# Fitting a Minibinder to a Cupin Surface

How does a small protein cover oily patches that lie among charged side chains and exposed backbone, where every polar group stripped of water needs a new partner? That was the problem posed by this site on a cupin domain-containing protein from Phenylobacterium.

The target: MIDWADRAWPGAVKPEWFAGQSEGRLAKPLGITQFGVNLVTLAPGAYSALRHWHAAEDEFVHVLSGELVLIDDHGEHVLTAGSSAGFPAGVANGHHLVNRSEAPATFLAVGSRRPGDEVVTYLDDEVGVVRK

The starting 70-residue minibinder: MKARIKLKSFEEVKKFLKENGFKITREELQNGDERILIEVEYEDENGDVWEDAFLFDKKRKRLFYLSDSV

Backbone model:
Amino acid sequence: MIDWADRAWPGAVKPEWFAGQSEGRLAKPLGITQFGVNLVTLAPGAYSALRHWHAAEDEFVHVLSGELVLIDDHGEHVLTAGSSAGFPAGVANGHHLVNRSEAPATFLAVGSRRPGDEVVTYLDDEVGVVRK
Amino acid sequence: MKARIKLKSFEEVKKFLKENGFKITREELQNGDERILIEVEYEDENGDVWEDAFLFDKKRKRLFYLSDSV
């Protein structure tokens, strides 16, 4: 049985992008290493991540409750419970989620793991391309 | 949303991360030595260990938090 836990920022400085996100790691405690499965809750106003895309790792999202906005290169898309979205590796589609509603929203995040082979492209020009 | 912190040097970055409870587990140079990818661990109040990543840009003197969620 895996319960989620808040992802607490441990420092005295709390950047706004940590605010309102909590996460339960489901796959790692079960010994799964080839992909991650995380249960994520975003409070109103919270973002899932910096806007980005992956060269080598697939990502999948399934909304369990509440309302989220998916922002990608094709615009903004409202997702509600039962909605799914996918971001295949190597497809240059910068994406992230934001909760613009007045209630918490929860989604399941699944991502493949390709250590040593991954390149993440962030749409923020100051961050840019990061090789992992 | 902006995920950045102004820090003058990598020495200050390491001090900032350690003072805020992060243990640095990996440093990897990006674009030669202009930027550094920094992987960290930290322990929450329940004893669970979490992993995170930062990017330090030496020229901009900025530390970016790299979220690994979707």

Binding was never measured; every structure and outcome here came from a predictive model. Each step altered the incumbent, the best design so far, and substitutions were carried forward only when they improved on it.

## The acidic loop and the binder's N-terminus

Step 1 made E28R, where the binder's first strand grazed target R131 and K132, and R60E, whose loop arginine lay against target E126. The pair was computed to be neutral. Binder R28 hydrogen-bonded to the target's K132 backbone while E60 lost contact, so gain and loss may have canceled.

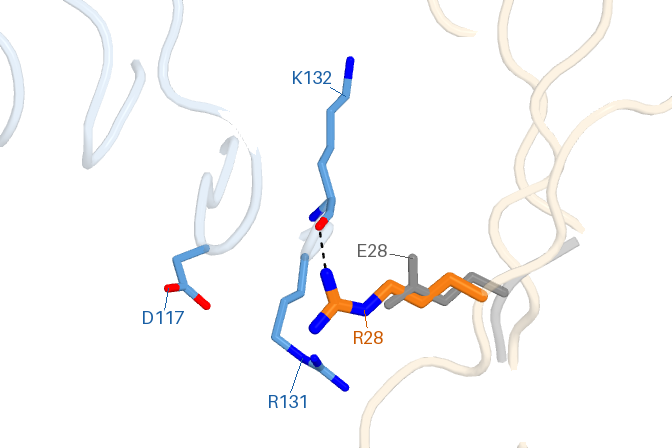
E28R beside target R131 and K132, with the old side chain gray, the new one orange and target residues blue. Throughout, dashed lines are the polar contacts of just the one model drawn; the description keeps to bonds found in a majority of the models.

Step 2 combined M1E, E28K and L66M. Binder M1 had touched target Y47, A49 and L50, E28 had skimmed target R131 and K132, and loop residue L66 had met target Y122 and V130. The computed effect was unfavorable. Binder K28 bonded to target K132's backbone and M66 traded target V130 for V127, but E1 left its patch for a backbone hydrogen bond with target E16. Lost nonpolar cover may have contributed.

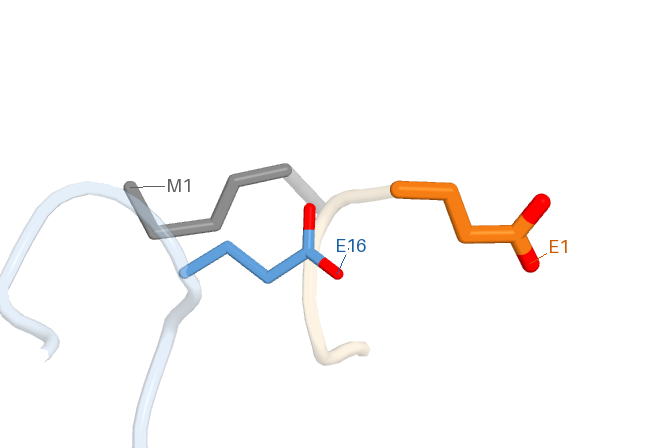
M1E near target E16, with the old binder laid onto the new pose.

Step 3 tried M1F at that same patch, E51D at a salt bridge to target K28, and D68N at a loop position without a steady partner. These were computed to make no real difference. Binder F1 kept the patch and added target F18, D51 kept the bridge, and N68 only brushed target K132. Similar chemistry apparently did similar work.

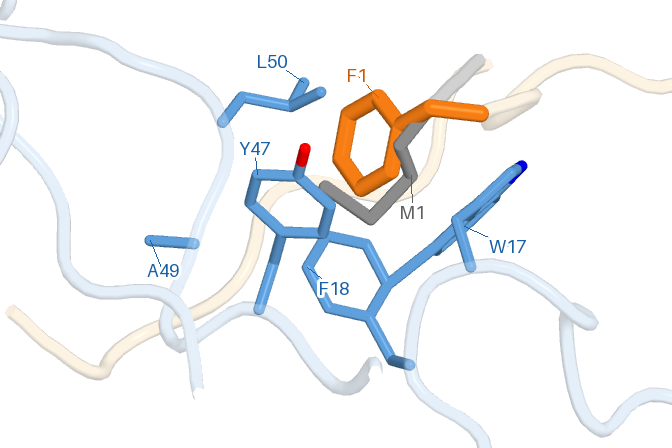
M1F among target F18, Y47, A49 and L50.

## The binder's third strand and its neighbors

In step 4 came N20Q, at a helix residue bonded to target A12's backbone, and D52Y, at an unengaged third-strand position. The prediction was neutral. Binder Q20 kept the bond and reached target P10 and V13, while Y52 met target R7, A8 and W9. Contacts lost by binder L37 and W50 perhaps offset these gains.

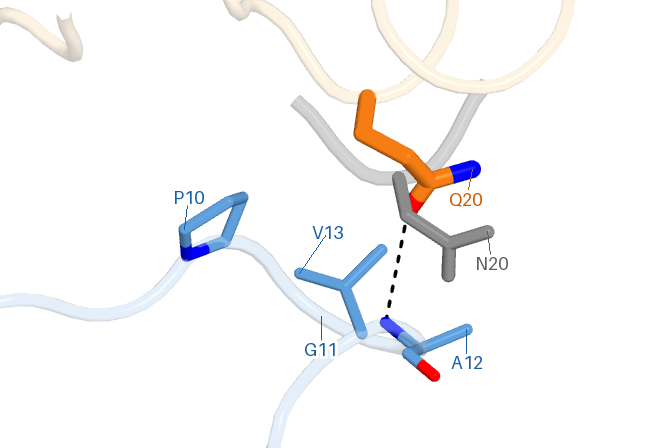
N20Q beside target P10, G11, A12 and V13.

Step 5 changed adjacent strand residues with F54V and L55A. The phenylalanine had no consistent partner, and the leucine rested on target V127. This was computed to be strongly unfavorable, and the binder could not be placed reliably. Removing so much nonpolar bulk may have undermined the fold or the interface, though neither substitution could be blamed alone.

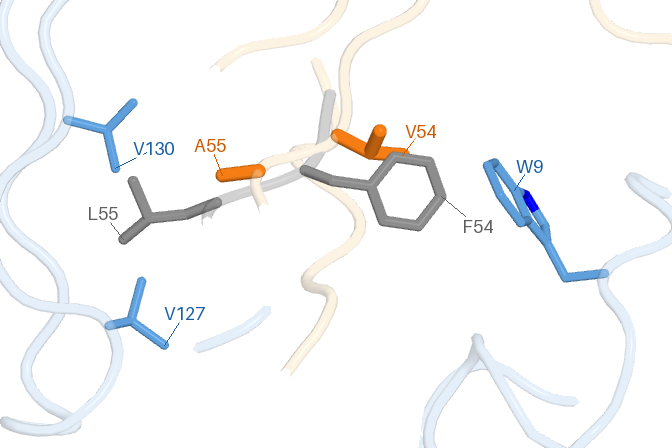
L55A and F54V with target W9, V127 and V130.

Step 6 brought V49I, D52E and S67P. Binder V49 had a backbone hydrogen bond with target R25, D52 was free, and S67 bonded to target S48's backbone and touched A49. The set came out neutral in the computation. Binder I49 kept its bond and E52 formed a salt bridge with target R7, possibly compensating for P67, which could not donate a hydrogen bond.

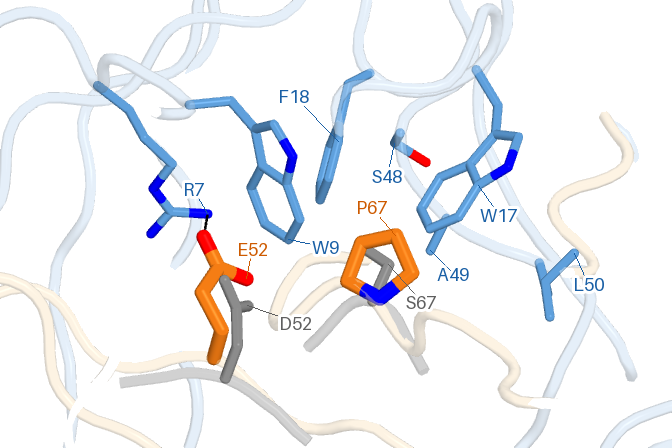
S67P and D52E with target R7, W9, S48 and A49.

## The nonpolar patches

Step 7 joined A3L, D52E and F64I. Binder A3 had nestled against target W17 and L50, D52 lacked a partner, and fourth-strand F64 lay over target E126 and V127. The trio was computed to be favorable and became the incumbent. Binder L3 merely grazed target F18, E52 held no steady contact, and I64 kept the old partners. Although binder L66 gained target V127, the contacts did not explain the improvement.

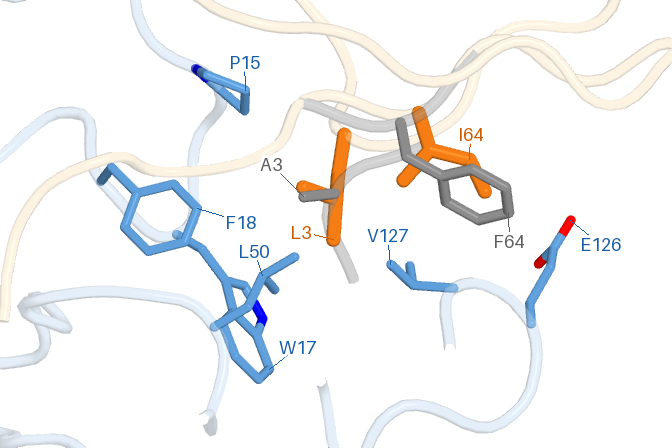
F64I and A3L with target W17, F18, L50, E126 and V127.

Step 8 paired L3I, at that light contact with target F18, and L66G, where leucine now spanned target Y122, V127 and V130. The computation judged this unfavorable. Binder I3 had no regular partner, and G66 scarcely reached target L50 and Y122. Glycine probably left a gap and loosened the loop, though its effect was not isolated.

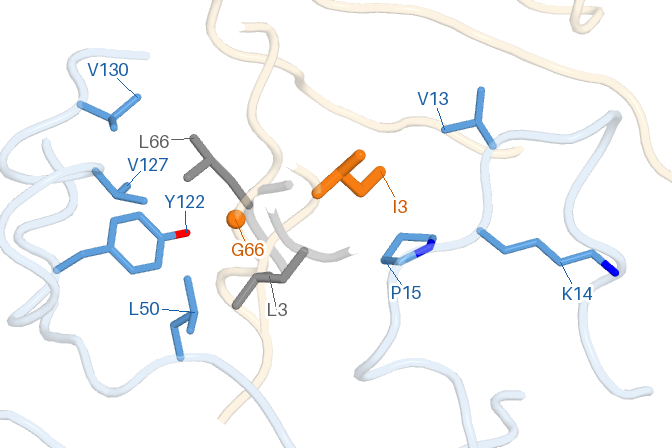
L66G and L3I with target P15, L50, Y122, V127 and V130.

Step 9 introduced E52W at an unengaged position, L55W over target V127, and S67V beside target S48 and A49. The computed outcome was essentially unchanged. Binder W52 covered target R7, W9 and P10, and W55 bonded to the backbone of target E126 and V127. However, binder V67 lost the bond to target S48, and R35 its bond to target V129, which may have evened the balance.

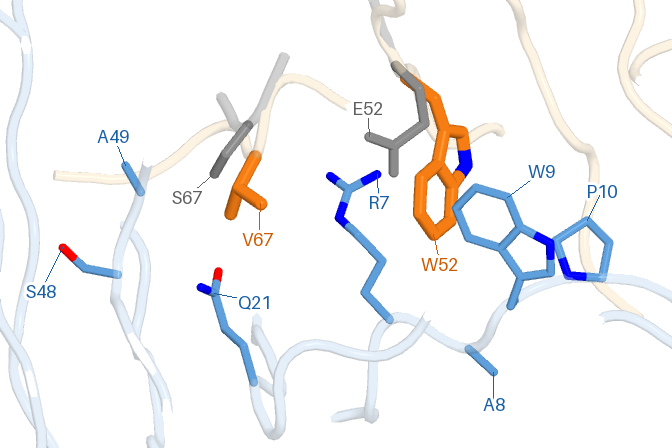
S67V and E52W with target R7, W9, P10, S48 and A49.

## The target's loop backbones

Step 10 made D57N, at a third-strand aspartate with no stable contact, and I64F, returning phenylalanine to the spot over target E126 and V127. Computed to be favorable, both were carried forward. Binder N57 hydrogen-bonded to target E126's backbone, and F64 additionally reached target L50. An amide can donate a bond and brings no negative charge to an acidic loop, but the larger ring may also have helped.

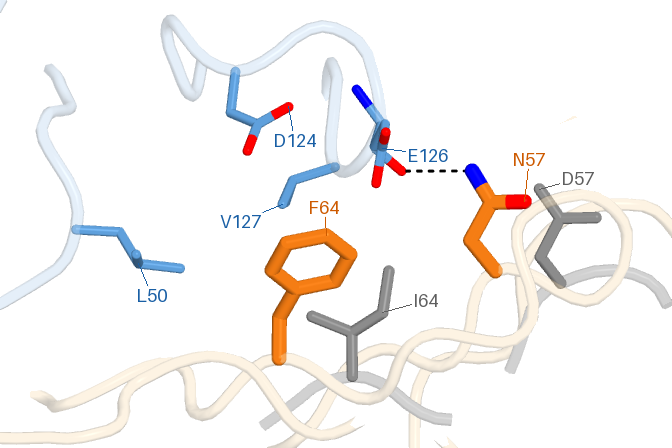
I64F and D57N with target L50, D124, E126 and V127.

Step 11 tried L3P and R4Y. In this incumbent, binder L3 touched target A49 and L50, and R4 formed a salt bridge with target D124. The result was computed to be favorable, giving a new incumbent. Binder P3 settled against target W17 and L50, Y4 only skimmed target P15, and K2 gained backbone-to-backbone bonding with target W17. Proline may have stiffened the terminus into a suitable shape, though its share could not be separated from tyrosine's.

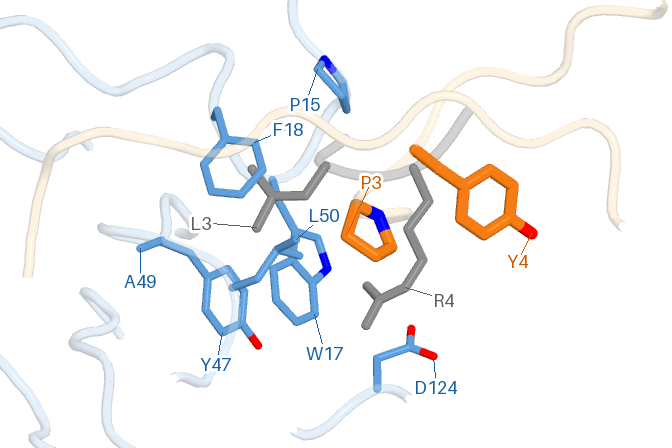
L3P and R4Y with target P15, W17, A49, L50 and D124.

Step 12 combined N57D, at the bond to target E126's backbone, with D68E, where aspartate sat near the like charge of target E23. The computed effect was strongly unfavorable. Binder E68 found a salt bridge with target K132, but D57 disengaged and K2 lost its backbone bonds to target E16. Replacing a donor with a negative charge beside the acidic loop was a plausible cause, although E68 could have contributed.

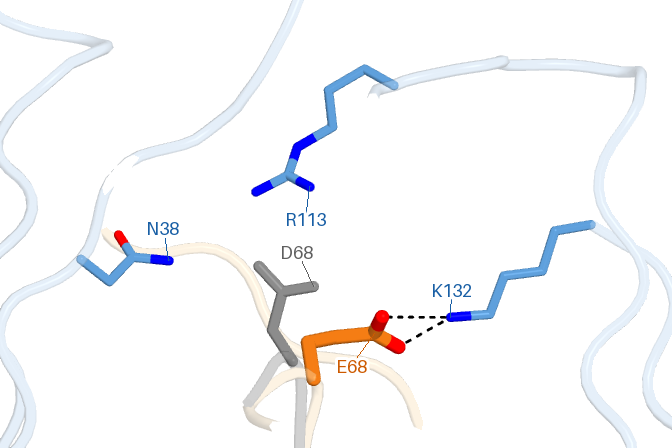
D68E with target N38, R113 and K132.

## The rim of the interface

Step 13 made W50F, against target R7 and R25, and F54V, now against target W9. Together they were computed to be neutral. Both smaller residues kept those partners, suggesting that full bulk was unnecessary. This also cast suspicion on L55A in step 5, although the background had changed.

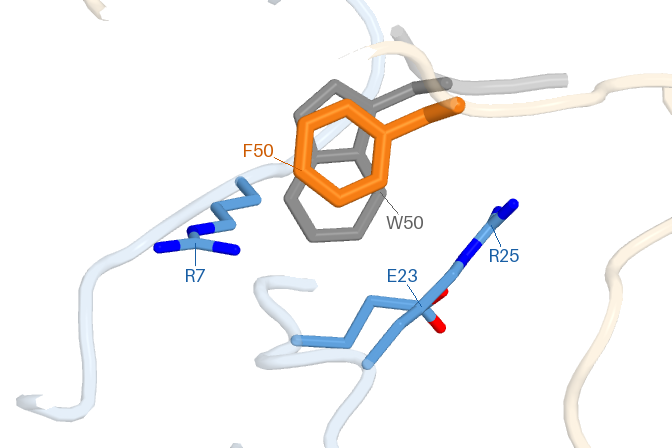
W50F beside target R7, E23 and R25.

Step 14 placed I5F and Q30F in binder loops. The isoleucine had touched target P15, while the glutamine met target V130 and bonded to R131's backbone. Neither gain nor loss was computed. Binder F5 spread across target V13, K14 and P15, perhaps making up for the hydrogen bond that F30 could not form.

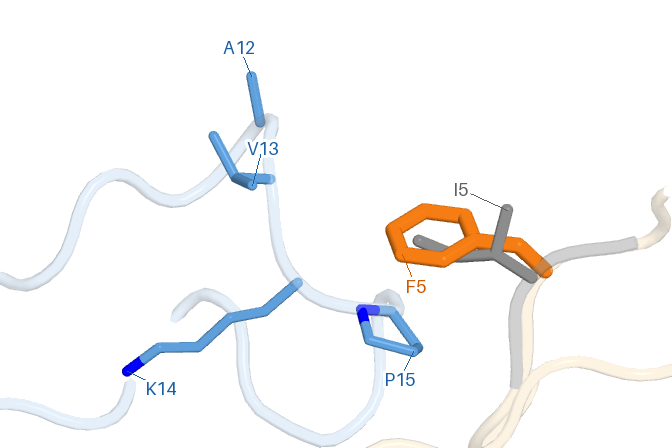
I5F beside target A12, V13, K14 and P15.

Step 15 applied E52I and R60N to residues in salt bridges with target R7 and E126, respectively. The prediction stayed level. Binder I52 leaned on target W9, and N60 hydrogen-bonded to target E126. Surface salt bridges compete with water, which may be why other contacts could replace them.

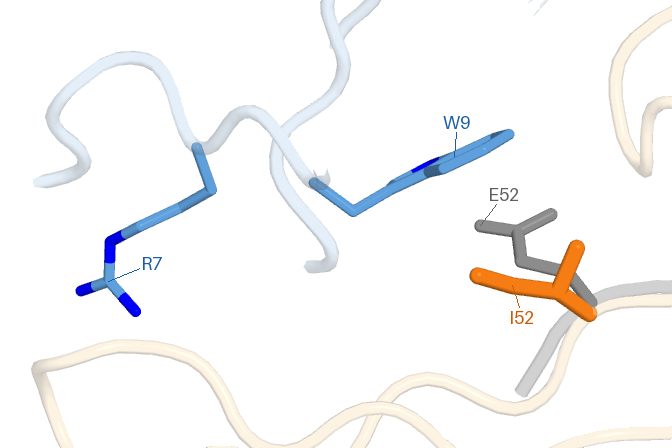
E52I beside target R7 and W9.

Step 16 tested N20K, loosely adjoining target P10 through V13, and R35K, whose second-strand arginine bonded to the backbone of target V127 and V129. This was computed to be neutral. Binder K20 stayed peripheral, while K35 bonded to the backbone of target D125 and V127. The loop apparently accepted either positively charged donor.

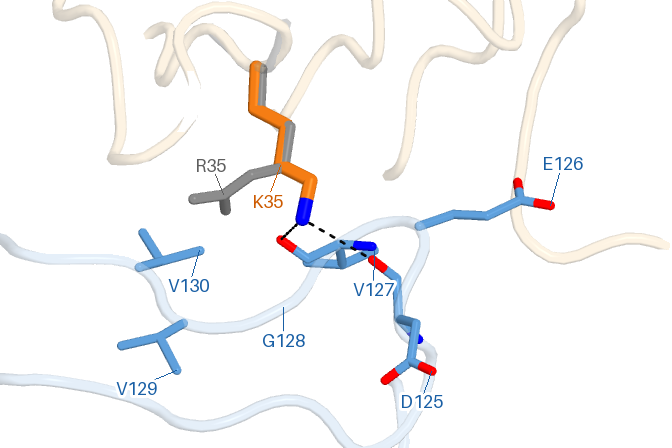
R35K along target D125 through V130.

Step 17 paired M1F with R62Y. Binder M1 now touched target E16, W17 and G45, and fourth-strand R62 formed a salt bridge with target E126. The computation found little difference. Binder F1 moved to target F18, Y47, A49 and L50, and Y62 stayed against target E126 without the charge pairing. Binder K2 exchanged its backbone bonds for a salt bridge to target D124, suggesting that the terminus had comparable alternative placements.

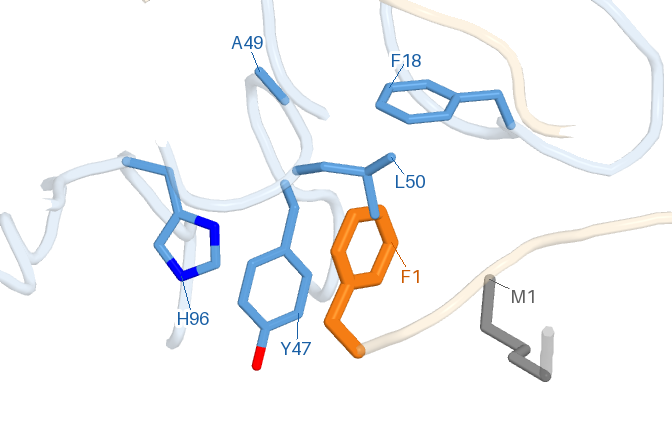
M1F with target F18, Y47, A49 and L50, with the old binder laid onto the new pose.

Step 18 made V49L, at a glancing contact with target R25, and E52D, at the salt bridge to target R7. The pair was computed to be neutral. Binder L49 just reached target K28, and D52 paired with target R25 instead, so one arginine apparently stood in for another.

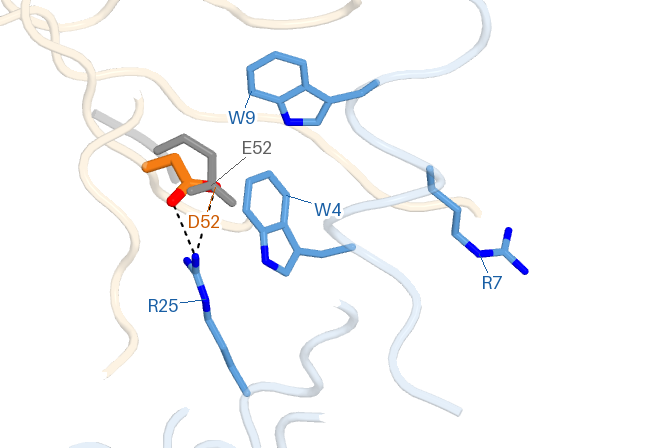
E52D with target R7, W9 and R25.

## The whole interface

The best design was the incumbent from step 11, carrying A3P, R4Y, D52E and D57N relative to the start. It was computed to be far more favorable than the starting design, with a confidently predicted interface.

Its sequence: MKPYIKLKSFEEVKKFLKENGFKITREELQNGDERILIEVEYEDENGDVWEEAFLFNKKRKRLFYLSDSV

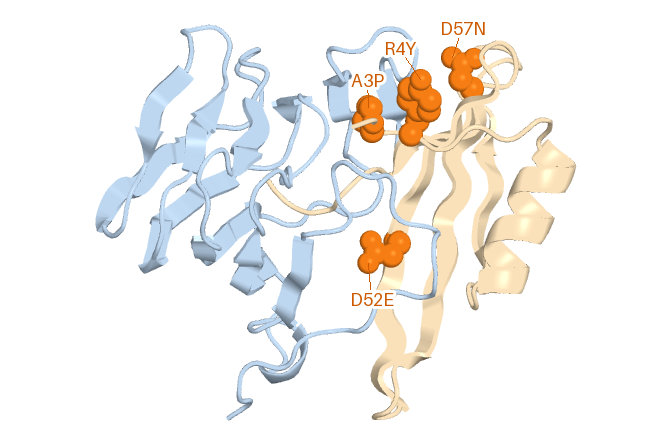
The final complex, with the target pale blue, the binder pale orange and side chains that differ from the start as orange spheres.

What, then, did this target want? Along its acidic loop around E126, the predictions favored hydrogen-bond donors: asparagine at binder position 57 and arginine or lysine at 35, with the charges at 60 and 62 each replaceable. They favored nonpolar bulk nearby, with binder L55 over target V127 and V130, F64 reaching target L50, and L66 against target Y122. At the binder's ends, the preferred design set P3 against target W17 and L50, paired K2's backbone with the target's, and rested the untested V70 against target E59, V61 and F87. Binder position 52 tolerated acidic, aliphatic and aromatic side chains.

The predictions argued against tiny residues at binder positions 55 and 66, and against acids at 1 and 57. Each warning came from combined substitutions, so each remained an inference.